# Changing a nanobody against a Pseudomonas DUF6555 family protein

The surface covered by this nanobody comprised a strand, parts of helices and a largely hydrophobic loop on a DUF6555 family protein from an unclassified Pseudomonas. Nothing here was measured; every structure and outcome was predicted.

Target sequence: MSIDTVYTIHYLFDGVIRHFYARAIQLDDSNAIRLAAMHASESLKGWIALGTSWEVATQRAEKIGVTKVRWNASV

Starting nanobody: QVQLVESGGGLVQAGGSLRLSCAASGRSFRIYMMGWYRQAPGKQRELVAAIFGNGSTEYGDFVKGRFTISRGNAKNTVYLQMNSLSVEDTAVYYCAAIVDEDLSDDPDYISVSVYWGQGTQVTVSS

Predicted complex (target, then binder):
Amino acid sequence: MSIDTVYTIHYLFDGVIRHFYARAIQLDDSNAIRLAAMHASESLKGWIALGTSWEVATQRAEKIGVTKVRWNASV
Amino acid sequence: QVQLVESGGGLVQAGGSLRLSCAASGRSFRIYMMGWYRQAPGKQRELVAAIFGNGSTEYGDFVKGRFTISRGNAKNTVYLQMNSLSVEDTAVYYCAAIVDEDLSDDPDYISVSVYWGQGTQVTVSS
Repeated sequence: MSIDTVYTIHYLFDGVIRHFYARAIQLDDSNAIRLAAMHASESLKGWIALGTSWEVATQRAEKIGVTKVRWNASV
Repeated sequence: QVQLVESGGGLVQAGGSLRLSCAASGRSFRIYMMGWYRQAPGKQRELVAAIFGNGSTEYGDFVKGRFTISRGNAKNTVYLQMNSLSVEDTAVYYCAAIVDEDLSDDPDYISVSVYWGQGTQVTVSS
């Protein structure tokens, strides 16, 4: 049974470090990239569809300046 | 809680059309994305079409302009218009929604819940 957890997500936006918090049941690298793109996008233009491969999600995030996404569970 | 109800599946001859619909209902939620995924026997579930809160759309590569996702007036209903269907489109089609159930106004806090419908069968005969 998966439990909702709050994660800290860090990324570079045009080379500048940003971070935010996300509540989700279970985060993985692809989903972290999707959330970072959403956070960086004021109009949701960076939102990437669920089920997109890690490679495609990375390429789309890079187009809007989002790179080096890292995440960890917040305690 | 959010419930997703799909309708519109069935049997259709190759070259034909079907329109799927999915309605989201529940209390205290905001939709980031609604979309359609499909799964054929022995294959992994794959994206068919997605529509985002800002109205932009995304399609799986295999769609090739044959399918169109749209949103209803209430914005909690989406439709998938499927044209020029072929046997390769035979699958169970699932509605999916990514929603915010916390409704926080903190721009540095994002809450994500994922919901799936029970699926509707689409069968294309030659």

Numbering runs sequentially along each chain, not by an antibody scheme. All changes were in the binder, and each variant was built from and compared with the incumbent, the best design so far.

## A50M/F52D

In CDR2, A50 grazed target A49, while F52 lay against target W47, I48 and A49. With these changes, the predicted complex weakened. M50 still only grazed A49, D52 merely brushed target K45, and binder E58 lost its hydrogen bond to A49's backbone. Aspartate probably suited this hydrophobic patch poorly, though neither change was isolated.

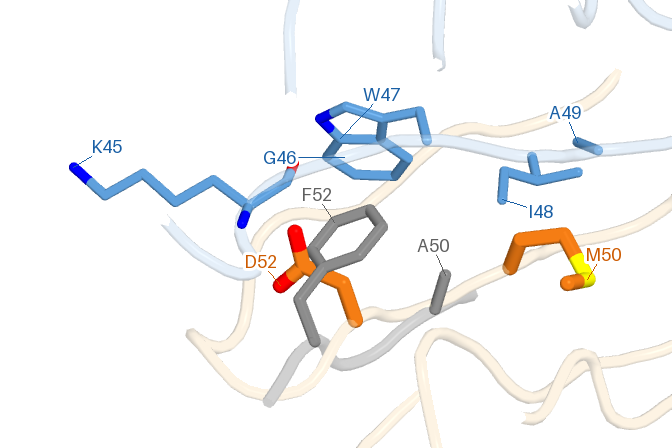
A50M/F52D beside target W47, I48 and A49, with old side chains gray, new ones orange and target residues blue. The close-ups each come from a single predicted structure, whose polar contacts are dashed; the text counts only contacts that most of the models share.

## I98W/D108F

In CDR3, I98 touched target W47 and L50, while D108 hydrogen-bonded to target H39 and paired backbones with Y21. The variant was dropped, predicted to bind far worse. No reliable pose emerged, so the cost of each aromatic ring remained unknown.

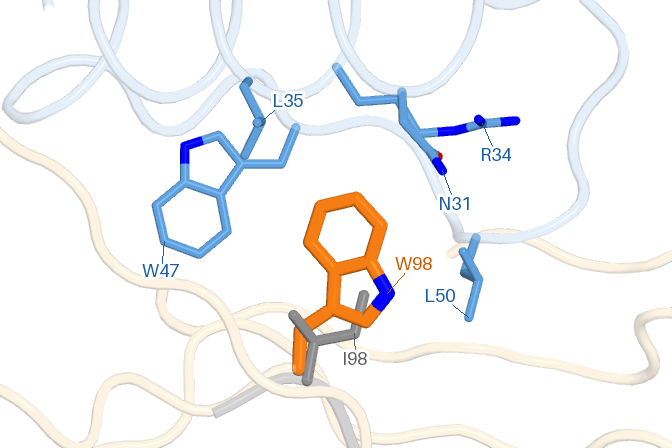
I98W near target R34, W47 and L50.

## F52I/D108W

Binder F52 covered the target loop, and D108 bonded to target Y21 and H39. The model said this pair greatly weakened the interface. The binder could not be placed with confidence, leaving no contacts to explain why.

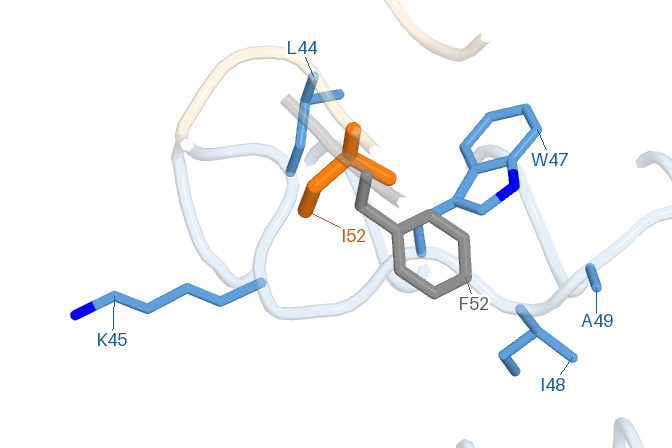
F52I beside target W47, I48 and A49.

## S111K

S111, in CDR3, lightly touched target R23. Modeling suggested that S111K, versus the incumbent, greatly loosened binding. The pose was uncertain, so repulsion between lysine and R23 was only a plausible explanation.

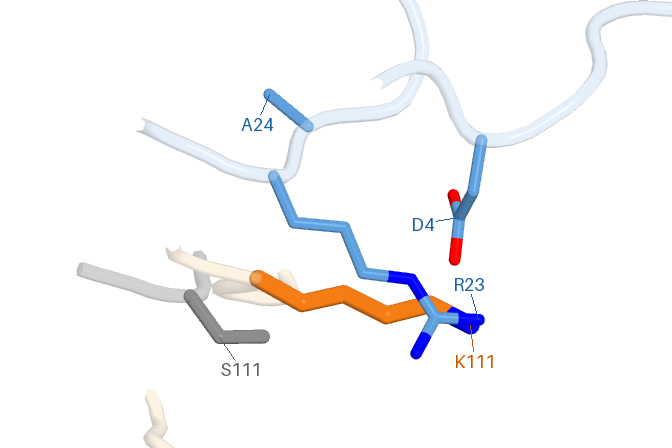
S111K, overlaid on the incumbent's pose, near target D4, R23 and A24.

## D102G

D102, in CDR3, formed a salt bridge with target R23. The D102G variant lost much of its predicted affinity. No dependable pose remained; removing the acid, making the loop more flexible, or both could have been responsible.

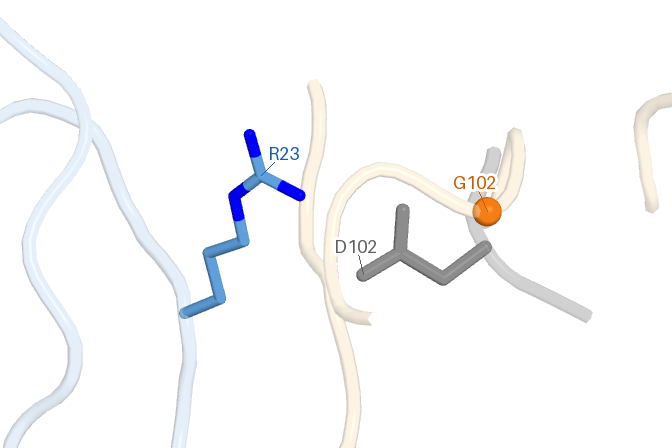
D102G, overlaid on the incumbent's pose, beside target R23.

## Y109D

Y109, in CDR3, rested against target R23. Owing to Y109D, the predicted complex weakened sharply. Its geometry was unresolved, but an acid near arginine apparently could not replace the aromatic ring.

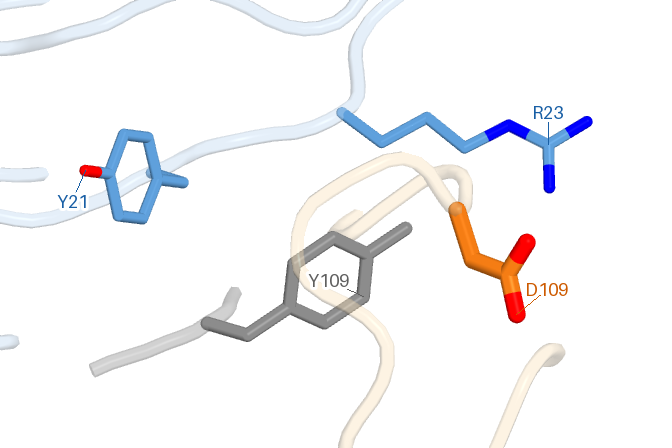
Y109D, overlaid on the incumbent's pose, near target Y21 and R23.

## M33E/D102E

M33, in CDR1, touched target A49, and binder D102 paired with target R23. The variant was a keeper, predicted to bind far better, and became the incumbent.

E33 retained the A49 contact and added a salt bridge to target R34 and a hydrogen bond to target L50's backbone. E102 kept the R23 bridge, while binder Y109 lost contact with R23. The new polar partners of E33 offered a likely explanation, although the two changes were not separated.

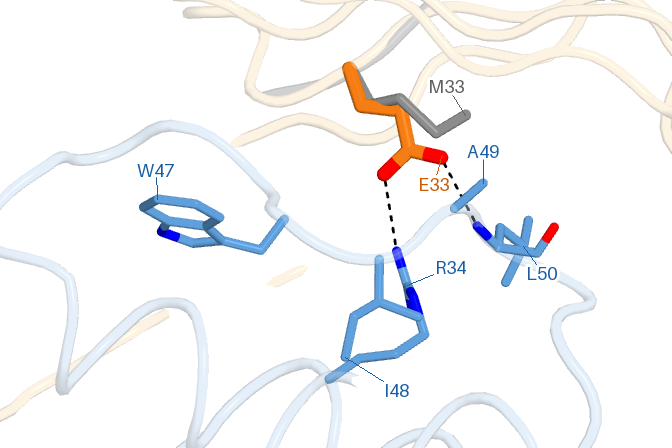
M33E among target R34, A49 and L50.

## F52L/G53H

In CDR2, F52 spanned target G46 through A49, while G53 had no consistent partner. The model said the pair weakened the interface. L52 reached only target W47, and H53 met target L44. Binder E33 gained contacts with W47, but binder L47 lost target A49. These additions perhaps failed to replace the phenyl ring's broad coverage.

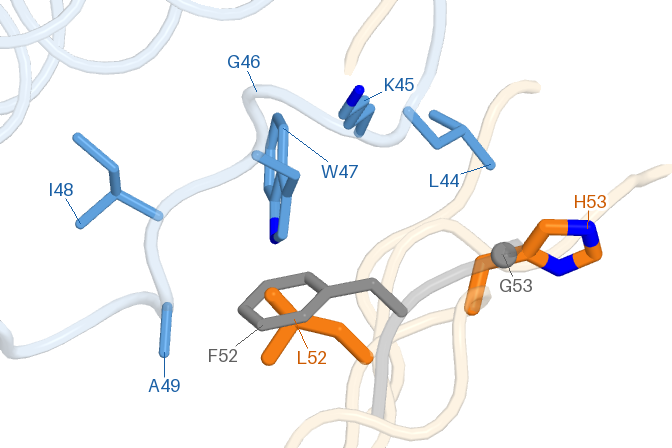
F52L/G53H along target L44 through A49.

## D108E

Binder D108 hydrogen-bonded to target H39 and the backbone of Y21. The modeled complex suggested that D108E loosened binding. Both bonds survived, so the contacts did not explain the loss; the longer side chain may have fitted less comfortably.

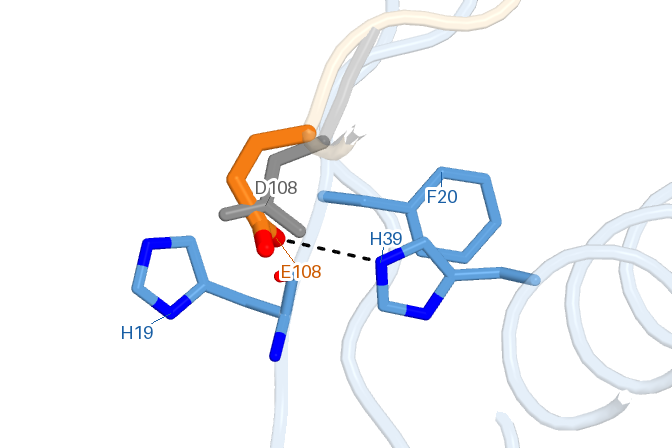
D108E near target H19, F20 and H39.

## Y32F/D108Q

Y32, in CDR1, leaned on target M38, and binder D108 held target Y21 and H39. This variant lost a great deal of predicted affinity. F32 touched target M38 and L44. Q108 kept the Y21 backbone pairing and lay against that residue, but bonded to target H19 instead of H39. Losing the charge or the H39 bond may have mattered, though Y32F could have contributed.

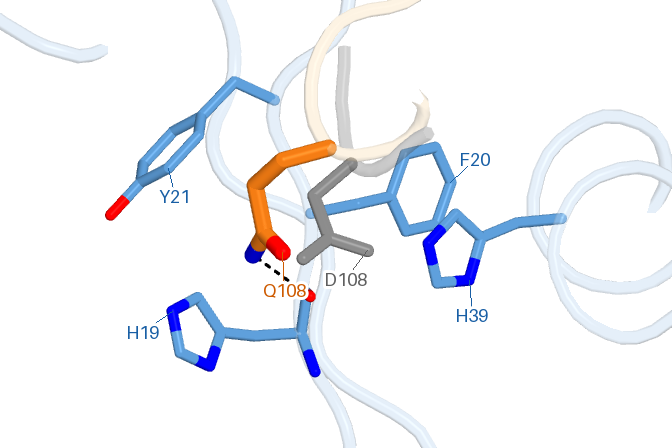
D108Q among target H19, Y21 and H39.

## Y109H/S111R

Binder Y109 now rested on target Y21, and S111 skimmed target R23. With both changed, the predicted complex weakened greatly. H109 stayed on Y21, while R111 lay against R23 and formed a salt bridge with target D4. Binder I110 gained target A22 but lost M38 and H39, suggesting that disturbed packing outweighed the new bridge.

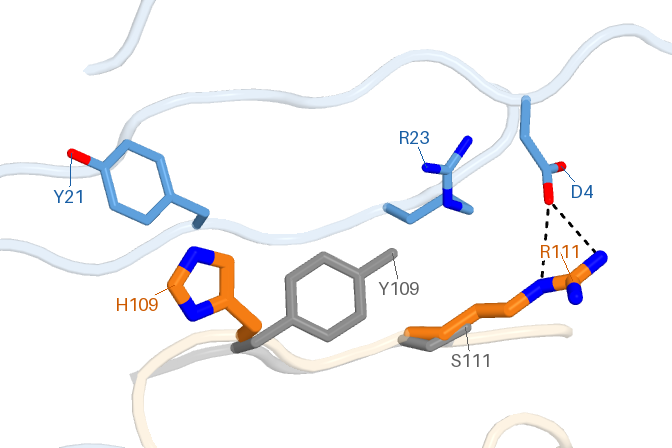
Y109H/S111R beside target D4, Y21 and R23.

## A50L

Binder A50 made only glancing contact with target A49. The A50L variant was discarded, with far worse predicted binding. Leucine pressed against A49, but binder L47 lost that contact and binder F52 lost target I48. The added bulk probably displaced its neighbors from the loop.

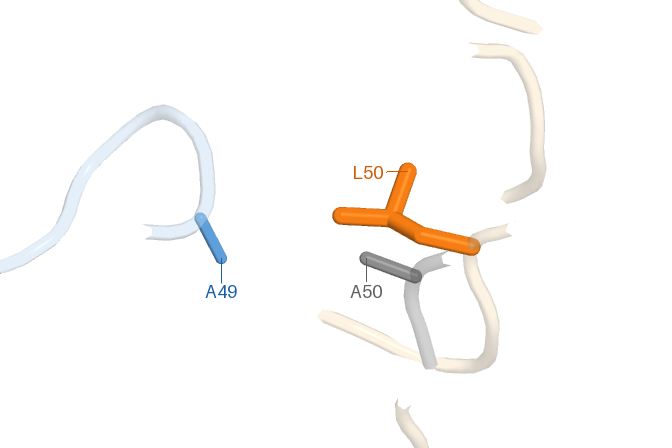
A50L beside target A49.

## E102P

Binder E102 formed a salt bridge with target R23. The model said E102P severely weakened the interface. No trustworthy pose was found. Proline removes the charge and restricts the backbone, and either could have hurt.

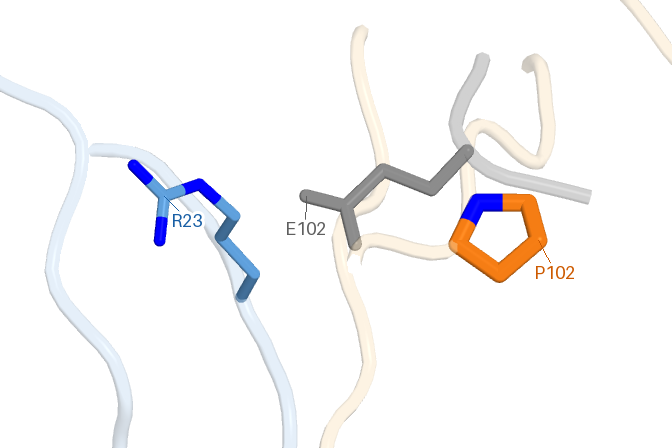
E102P, overlaid on the incumbent's pose, near target R23.

## I98E

Binder I98 sat against target L50. The modeled complex suggested that I98E tightened binding, and this variant became the incumbent. E98 formed a salt bridge with target R34, while binder E33 gained packing against L50. Arginine can engage more than one carboxylate, which probably made an acid more useful here than isoleucine.

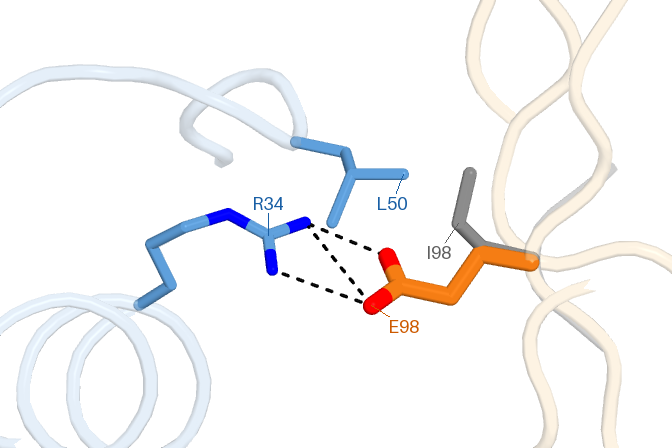
I98E near target R34 and L50.

## Y32I

Binder Y32 now touched target M38 and W47. The Y32I variant roughly kept its predicted affinity and was not carried forward. I32 retained only M38. Binder N54 gained contact with W47 and hydrogen bonds to the backbones of target E42 and L44, while binder I110 lost target F20 and H39. Gains and losses may have balanced.

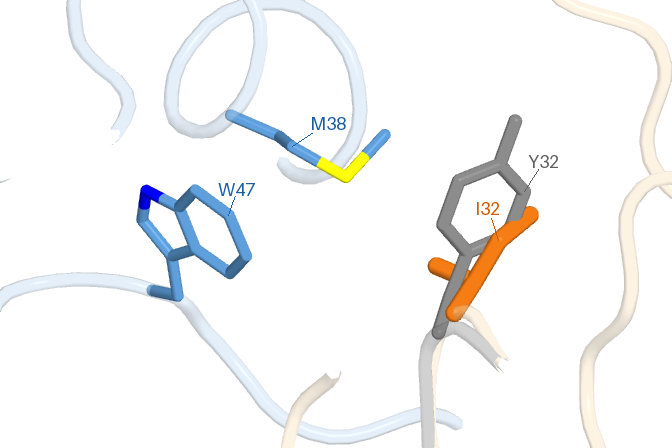
Y32I beside target M38 and W47.

## G53Y/D108L

Binder G53 scarcely reached target W47, while D108 bonded to target Y21 and H39. Owing to this pair, the predicted complex became much weaker. Y53 settled against W47, and L108 kept the backbone pairing but lost the H39 bond. That loss was a plausible cause, though the tyrosine's effect was not isolated.

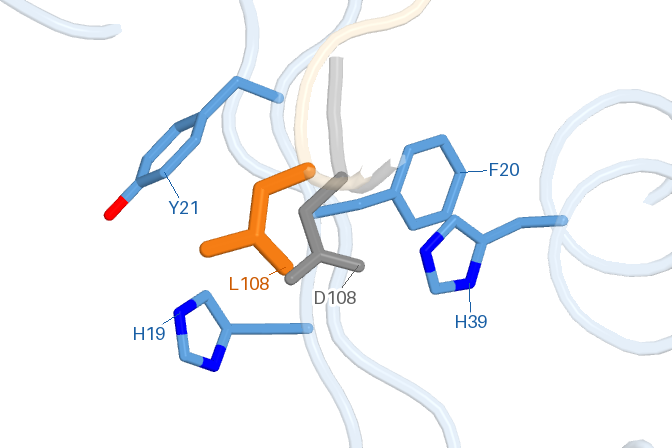
D108L near target F20, Y21 and H39.

## E102P in the I98E background

Binder E102 still paired with target R23. This variant was dropped, predicted to bind far worse. P102 had no lasting target contact, and binder L103 met R23 instead. Binder D108 lost its bond to target H39, and binder I110 exchanged target M38 and H39 for A22. The salt bridge may therefore have helped position much of CDR3.

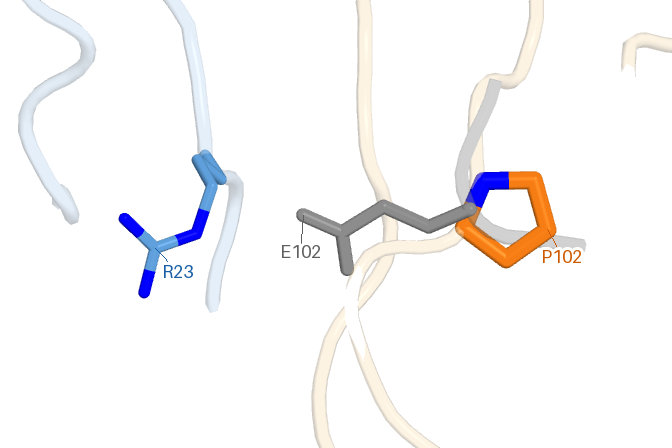
E102P beside target R23.

## E33I

Binder E33 bridged to target R34, touched A49 and L50, and hydrogen-bonded to L50's backbone. The model said E33I greatly weakened the interface. I33 touched only target W47, and neighboring contacts shifted: binder Y32 lost target M38 and W47, while binder F52 traded target I48 for L44. Glutamate's polar bonds probably kept this region aligned.

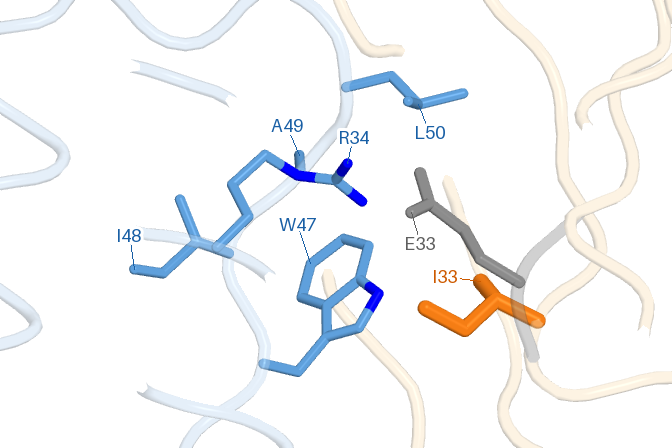
E33I among target R34, W47, A49 and L50.

## The final design: M33E/I98E/D102E

The best design carried M33E/I98E/D102E and was predicted to bind far better than the start, with a confidently modeled interface.

Final sequence: QVQLVESGGGLVQAGGSLRLSCAASGRSFRIYEMGWYRQAPGKQRELVAAIFGNGSTEYGDFVKGRFTISRGNAKNTVYLQMNSLSVEDTAVYYCAAEVDEELSDDPDYISVSVYWGQGTQVTVSS

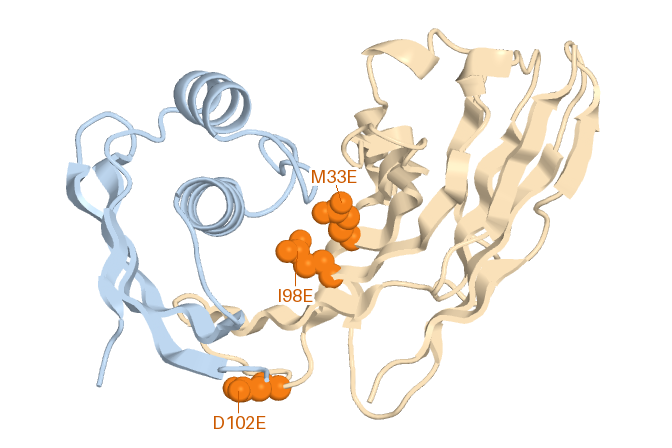
The whole final complex, with the target pale blue, the binder pale orange and the M33E/I98E/D102E side chains as orange spheres.

## What this target wants from a binder

The predictions favored acids facing the target's arginines: glutamates at binder positions 33 and 98 for R34, and an acid at 102 for R23. Binder E58, never changed, paired with target R60.

Along the target strand, binder residues 108, 110 and 112 supplied backbone hydrogen bonds, with I110 nestled against target F20, M38 and H39. The predictions preferred aspartate at 108, even over glutamate, along with tyrosine at 109 and the small serine at 111.

Over the target loop, they favored the broad ring of binder F52 beside a small residue at 50, supported by framework residues Y37, L47 and W116. Binder position 32 tolerated isoleucine.

They argued against bulk at binder position 50, long positive side chains at 111, and removing the acids at 33 or 102. New contacts generally brought no predicted benefit when they came at the expense of established packing nearby.